The site on this DUF4926 domain-containing protein from Bacillota poses a mixed chemical problem. Acidic side chains lie among leucines, aromatic rings and prolines, so a binder must cover nonpolar surface while leaving the neighboring carboxylates with water or a polar partner.

Target sequence: MKFKEFDTVKILANFTDDGVYEGEIGTILLAYTEPSEAYEIEVNNEDGTQKAQIVALPDQLELLRSSASIQSDVPDI

Starting antibody Fv: VH: EVQLQQSGAELVRPGASVKLSCTASGFTDTKYFMHWVKQRPEQGLEWIGRIFVLRGLTRYAPKFQDKATITADTSSNTAYLQLSSLTSEDTAVYYCTRRPRGHYSLLAYWGQGTTLTVSS VL: DIQMTQTTSSLSASLGDRVTISCRASQDLGGLLNWYQQKPDGTVKLLIYYTNKLQSGVPSRFSGSGSGTDYSLTISNLEQEDIATYFCQQFRKIPLTFGGGTKVEIK

All structures and binding changes are computed from a model of each variant's interface, not measured. The prefixes H: and L: mark the binder's heavy and light chains, and unprefixed residues belong to the target. Numbering is sequential along each chain rather than by an antibody scheme. Each step modifies the incumbent, the best design so far, and is compared with it.

In step 1, owing to H:R99->Y and L:Y50->F, the predicted complex weakens. In CDR-H3, H:R99 hydrogen-bonds to Y32 and forms a salt bridge with E40. Tyrosine keeps the hydrogen bond and packs against Y32 but cannot pair charges with E40, while L:F50 still rests on P35. Nearby, H:Y104 loses its contacts with S36 and A38. These losses may outweigh gains at F6 and Q53, though neither substitution is isolated.

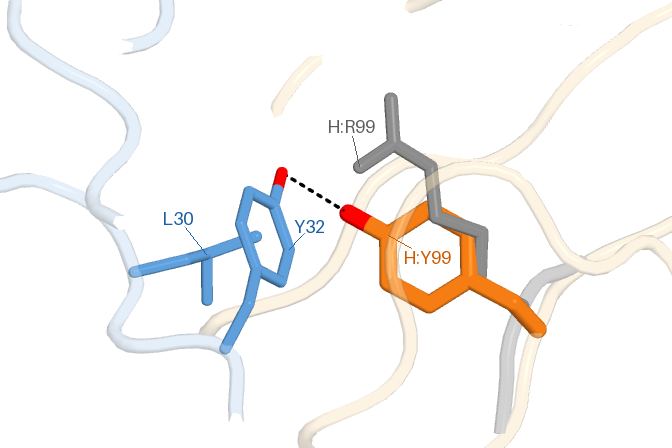
H:R99->Y near L30 and Y32, with the old binder laid onto the new pose; the old side chain is gray, the new one orange and target residues blue. Only one of the repeated predictions is pictured each time, with dashes for its possible hydrogen bonds; the text follows the consensus of the predictions, so the two can differ.

If H:R55->F and H:G102->R are engineered into the binder in step 2, the target is expected to find it a far looser partner. Phenylalanine cannot reproduce the salt bridge from H:R55 to E42, and arginine adds bulk where the H:G102 backbone hydrogen-bonds to the backbone of T33 and E34. The variant has no reliable pose, so both explanations are inferences from the incumbent.

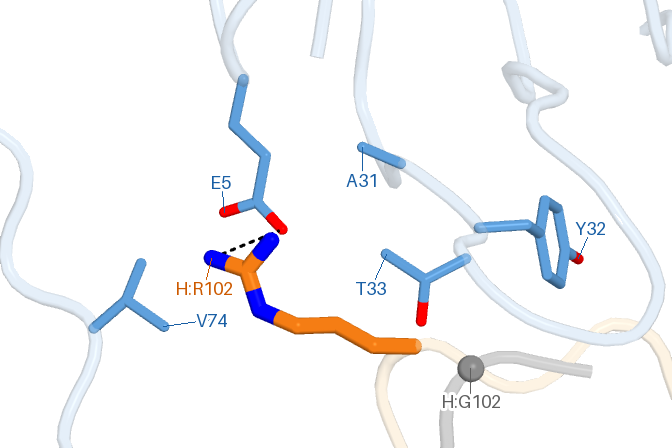
H:G102->R with E5, A31, Y32, T33 and V74.

Predicted binding after step 3, H:R50->G with H:R59->K, deteriorates. Both positions lie in CDR-H2, where H:R50 forms a salt bridge with E40 and H:R59 only grazes Q53. Removing a charge partner seems the likelier cost, but the changes come together and the new contacts are uncertain.

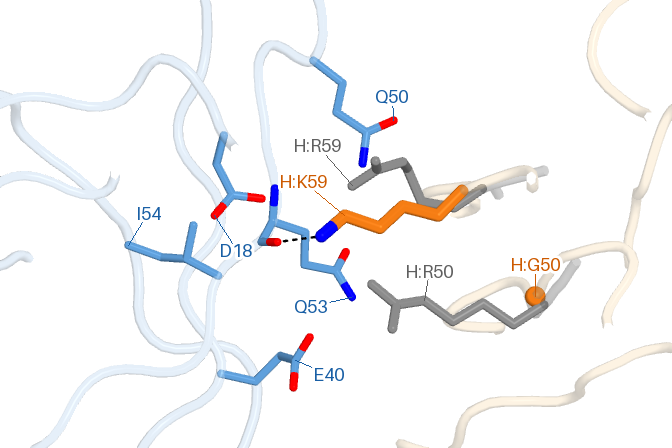
H:R59->K and H:R50->G with D18, E40, Q50, Q53 and I54.

With H:Y104->I alone in step 4, the binder is predicted to hold the target less avidly. This CDR-H3 tyrosine packs against Y32, E34, P35, A38 and V55, hydrogen-bonds to S36 and pairs its backbone with that of E34. In this background the smaller isoleucine plausibly leaves part of the patch uncovered, although its placement is unresolved.

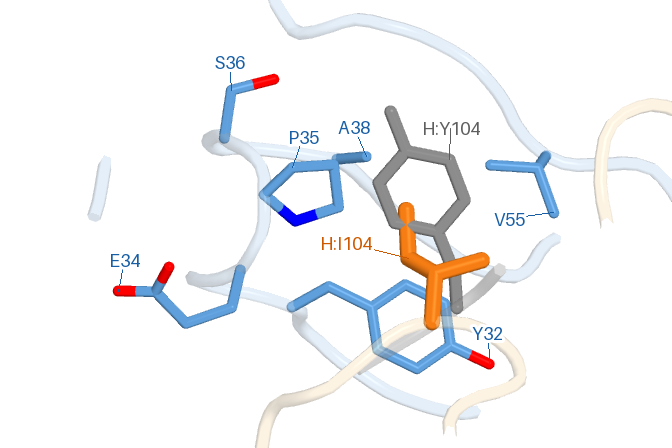
H:Y104->I among Y32, E34, P35, S36, A38 and V55.

Step 5 combines H:G102->T with H:Y104->I, and the modelled complex weakens. Both positions belong to the stretch of CDR-H3 that bonds to the target's backbone at T33 and E34. Adding threonine does not bring the isoleucine variant up to the incumbent's level, and no dependable structure shows what either new side chain does.

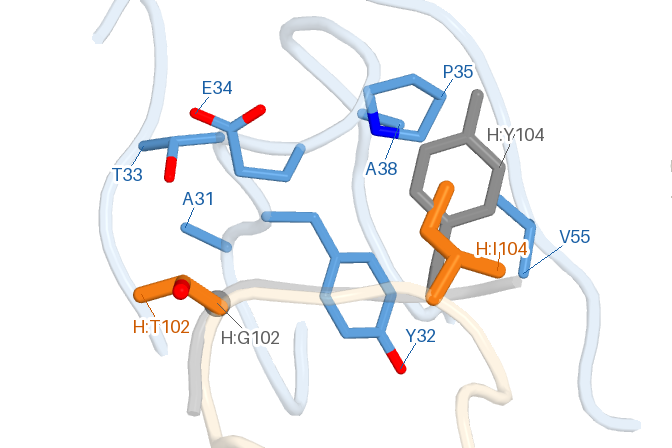
H:Y104->I and H:G102->T with A31, Y32, T33, E34, P35, A38 and V55.

When step 6 introduces H:F33->W and H:R55->H, the target is predicted to find a much looser partner. H:F33 in CDR-H1 lies against L30, E40 and Q53, where a larger ring may fit poorly. Histidine, shorter than arginine and mostly neutral, is an unlikely replacement in the salt bridge to E42. The variant cannot be placed with confidence, and either change could be responsible.

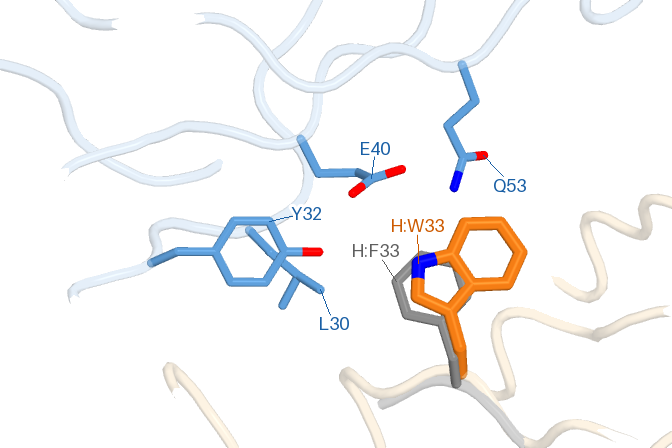
H:F33->W near L30, Y32, E40 and Q53, with the variant laid onto the earlier design's pose.

Computed binding after H:F52->L and L:Y49->I, in step 7, deteriorates sharply. H:F52 in CDR-H2 covers the hydrophobic pair L29 and L30, whereas the framework residue L:Y49 has only a glancing contact with E34. Loss of the broad aromatic face is the more obvious suspect, but the new geometry is undetermined and a framework effect cannot be excluded.

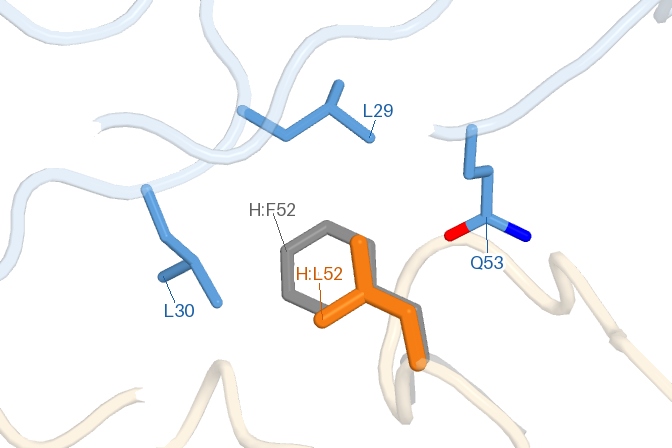
H:F52->L beside L29, L30 and Q53.

With L:G30->S in step 8, the binder is expected to bind much as before. Neither glycine nor serine at this CDR-L1 position makes a persistent contact with the target, so the added hydroxyl presumably has little to offer. The substitution is not carried forward.

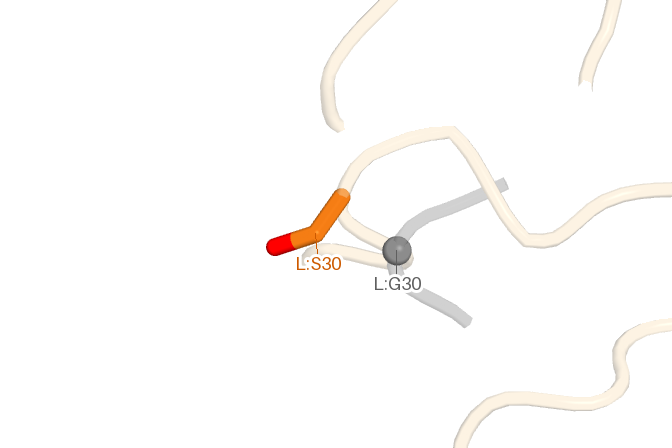
L:G30->S, with no target residue close enough to be drawn.

Owing to H:L57->W and H:Y104->N in step 9, the predicted complex weakens greatly. H:L57 in CDR-H2 packs against Q50, and tryptophan would need considerably more room there. Asparagine at H:104 offers little nonpolar surface for Y32, P35 and V55. Crowding and lost packing are both plausible, but no trustworthy pose distinguishes them.

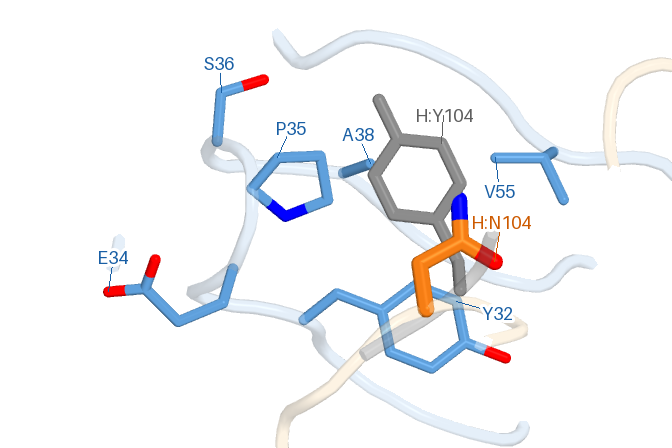
H:Y104->N among Y32, E34, P35, S36, A38 and V55.

If H:Y104->F and L:Y50->G are introduced, as in step 10, the binder becomes a far looser partner in the prediction. Both tyrosines contact P35 in the incumbent. Phenylalanine keeps the ring at H:104 but lacks the hydroxyl, and glycine removes the CDR-L2 side chain entirely. Aromatic rings pack well against proline, so uncovering P35 may be costly, though the variant's arrangement remains unclear.

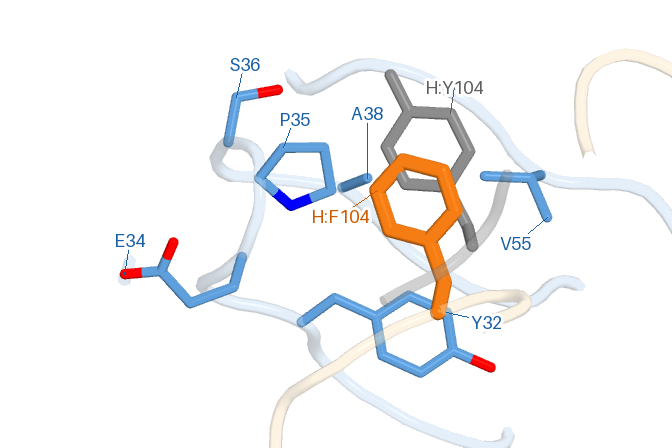
H:Y104->F among Y32, E34, P35, S36, A38 and V55.

Modelled binding after H:S105->A and L:Y50->F, in step 11, remains comparable. Alanine gives up the serine's steady contact with P35, while phenylalanine preserves the packing against that proline. Neither hydroxyl appears essential, which also points to H:R99->Y as the more probable liability in step 1. The starting design remains the incumbent.

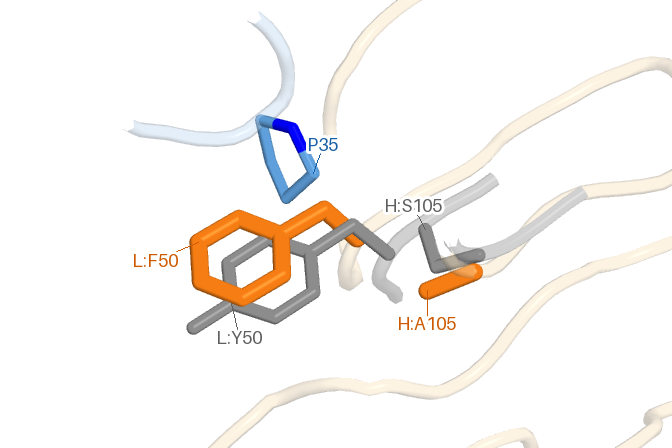
L:Y50->F and H:S105->A beside P35.

With H:L57->W and H:Y104->K in step 12, the binder is predicted to bind far less avidly. Tryptophan again replaces the leucine next to Q50. Lysine might seem a match for E34, but much of the patch under H:Y104 is nonpolar and could disfavor a charged group. No reliable pose emerges, and because step 9 shares the tryptophan, neither loss can be assigned to H:104 alone.

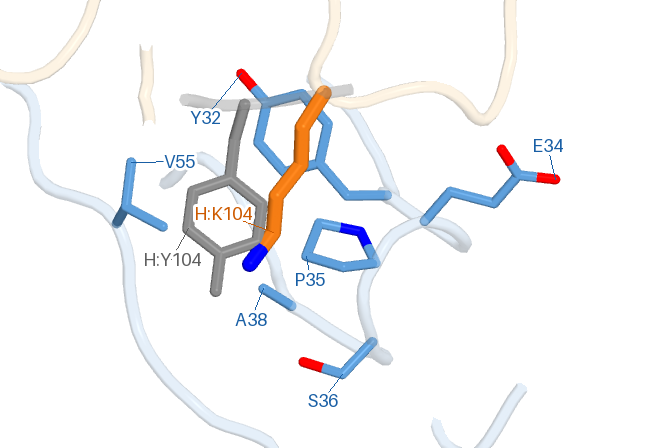
H:Y104->K among Y32, E34, P35, S36, A38 and V55.

Step 13 brings H:F52->W and H:G102->A, and the computed complex weakens. The first enlarges the ring that covers L29 and L30, and the second adds a methyl group where the backbone meets T33 and E34. The new contacts are too uncertain to explain the result, and the variant is set aside.

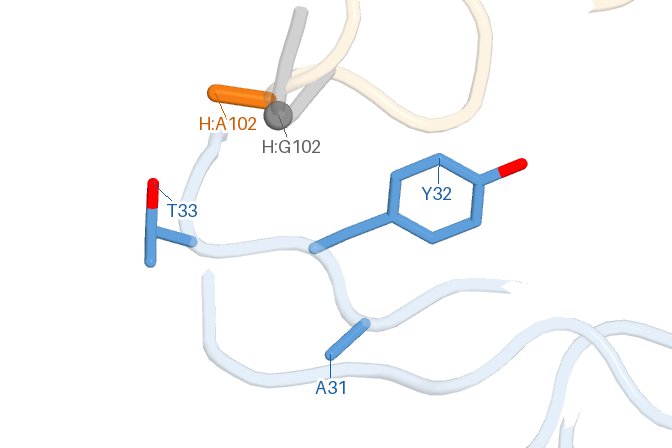
H:G102->A beside A31, Y32 and T33.

If H:L57->N is engineered into the binder in step 14, the target is expected to find it a tighter partner. Leucine only packs against Q50, whereas asparagine keeps that contact and adds hydrogen bonds to Q50 and Q53. A compact amide that both donates and accepts hydrogen bonds probably suits these glutamines better than a hydrocarbon does. The gain belongs to this substitution alone, and the variant becomes the incumbent.

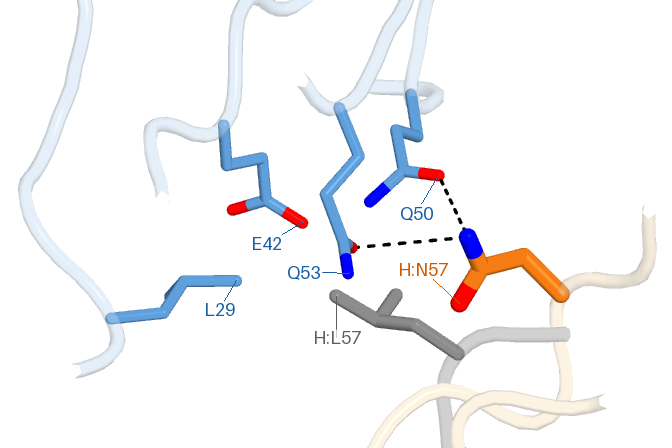
H:L57->N with L29, E42, Q50 and Q53.

Predicted binding after H:K31->L and H:G102->T, in step 15, improves. In CDR-H1, H:K31 forms a salt bridge with E5 and touches L30, while its replacement has no stable target contact. H:T102 retains the backbone hydrogen bonds to T33 and E34. Elsewhere, H:R101 takes over the pairing with E5, and both it and H:Y32 pack against L30, while the salt bridge from H:R59 to D18 and the contact of H:S105 with P35 are lost. The benefit may therefore come through rearranged neighbors. Neither substitution can be credited separately, and both are carried forward.

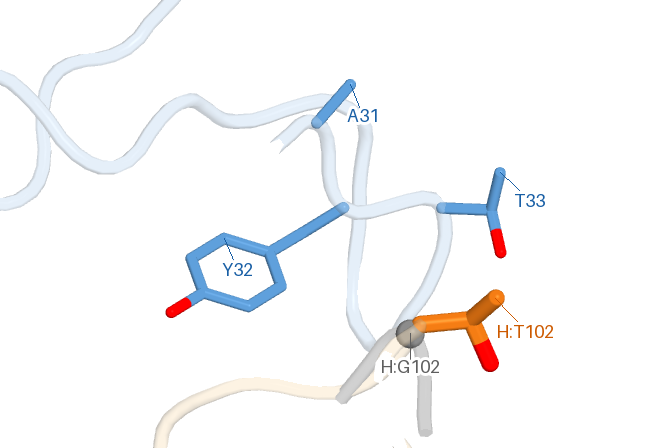
H:G102->T beside A31, Y32 and T33.

With H:R99->Q and H:Y104->I in step 16, the binder is predicted to bind more avidly. In this incumbent H:R99 hydrogen-bonds to Y32 but no longer pairs with E40, and glutamine preserves the hydrogen bond. Isoleucine keeps the packing against Y32 and P35 and the backbone bond to E34, giving up the tyrosine's other contacts.

The pose also shifts. H:L31 now meets E5 and F6, and H:F33 meets L30, while H:Y32 leaves L30 and Q53 loses its contact with H:F52 and its hydrogen bond to H:N57. Since H:Y104->I is unfavorable in steps 4 and 5, its value seems to depend on H:Q99, the earlier substitutions or the shifted pose. Both changes are retained.

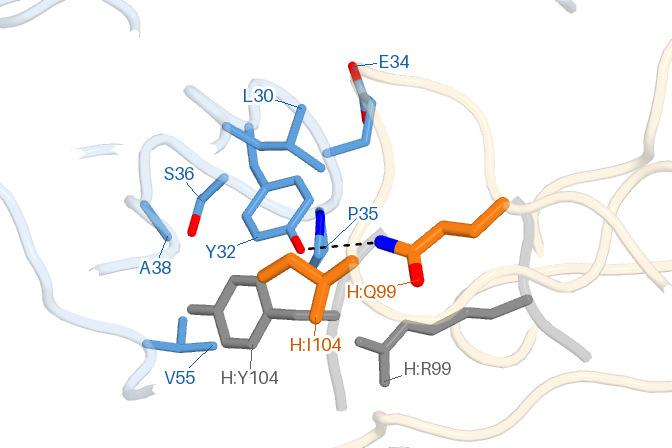
H:Y104->I and H:R99->Q with L30, Y32, E34, P35, S36, A38 and V55.

The best design overall carries H:K31->L, H:L57->N, H:R99->Q, H:G102->T and H:Y104->I, with the light chain unchanged. Its predicted binding is far better than that of the start, and its interface is modelled with confidence.

Final design: VH: EVQLQQSGAELVRPGASVKLSCTASGFTDTLYFMHWVKQRPEQGLEWIGRIFVLRGNTRYAPKFQDKATITADTSSNTAYLQLSSLTSEDTAVYYCTRQPRTHISLLAYWGQGTTLTVSS VL: DIQMTQTTSSLSASLGDRVTISCRASQDLGGLLNWYQQKPDGTVKLLIYYTNKLQSGVPSRFSGSGSGTDYSLTISNLEQEDIATYFCQQFRKIPLTFGGGTKVEIK

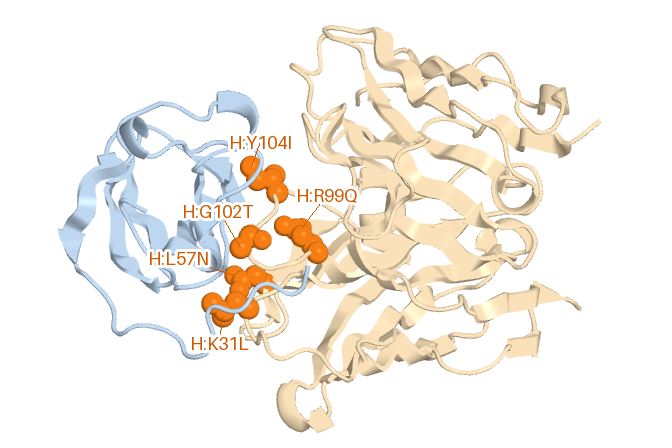
The whole final complex, with the target pale blue, the binder pale orange and side chains that differ from the start as orange spheres.

The predictions favor a binder that surrounds nonpolar packing with partners for the target's acids. In the final model, H:F33 and H:F52 cover L30, with H:F52 also reaching F6 and L29, and H:L31 and H:L54 lie against F6. Arginines supply the charge pairs: H:R50 with E40, H:R55 with E42, H:R98 with D76, H:R101 with E5 and, present again, H:R59 with D18. A small amide is preferred to leucine at H:57, where it ends up bonded to E42 and Q50.

Along Y32 to P35, the favored arrangement is backbone pairing through H:102 and H:104, a hydrogen-bonding side chain at H:99, a hydrophobic one at H:104, and rings at L:50 and L:91 against the proline. The predictions disfavor variants that remove H:R50 or H:R55, resize H:F33 or H:F52, put tryptophan at H:57, arginine at H:102 or asparagine or lysine at H:104, or strip the ring from L:50. These cautions all rest on paired substitutions, and a residue that is disfavored in one background can belong to a better design in another.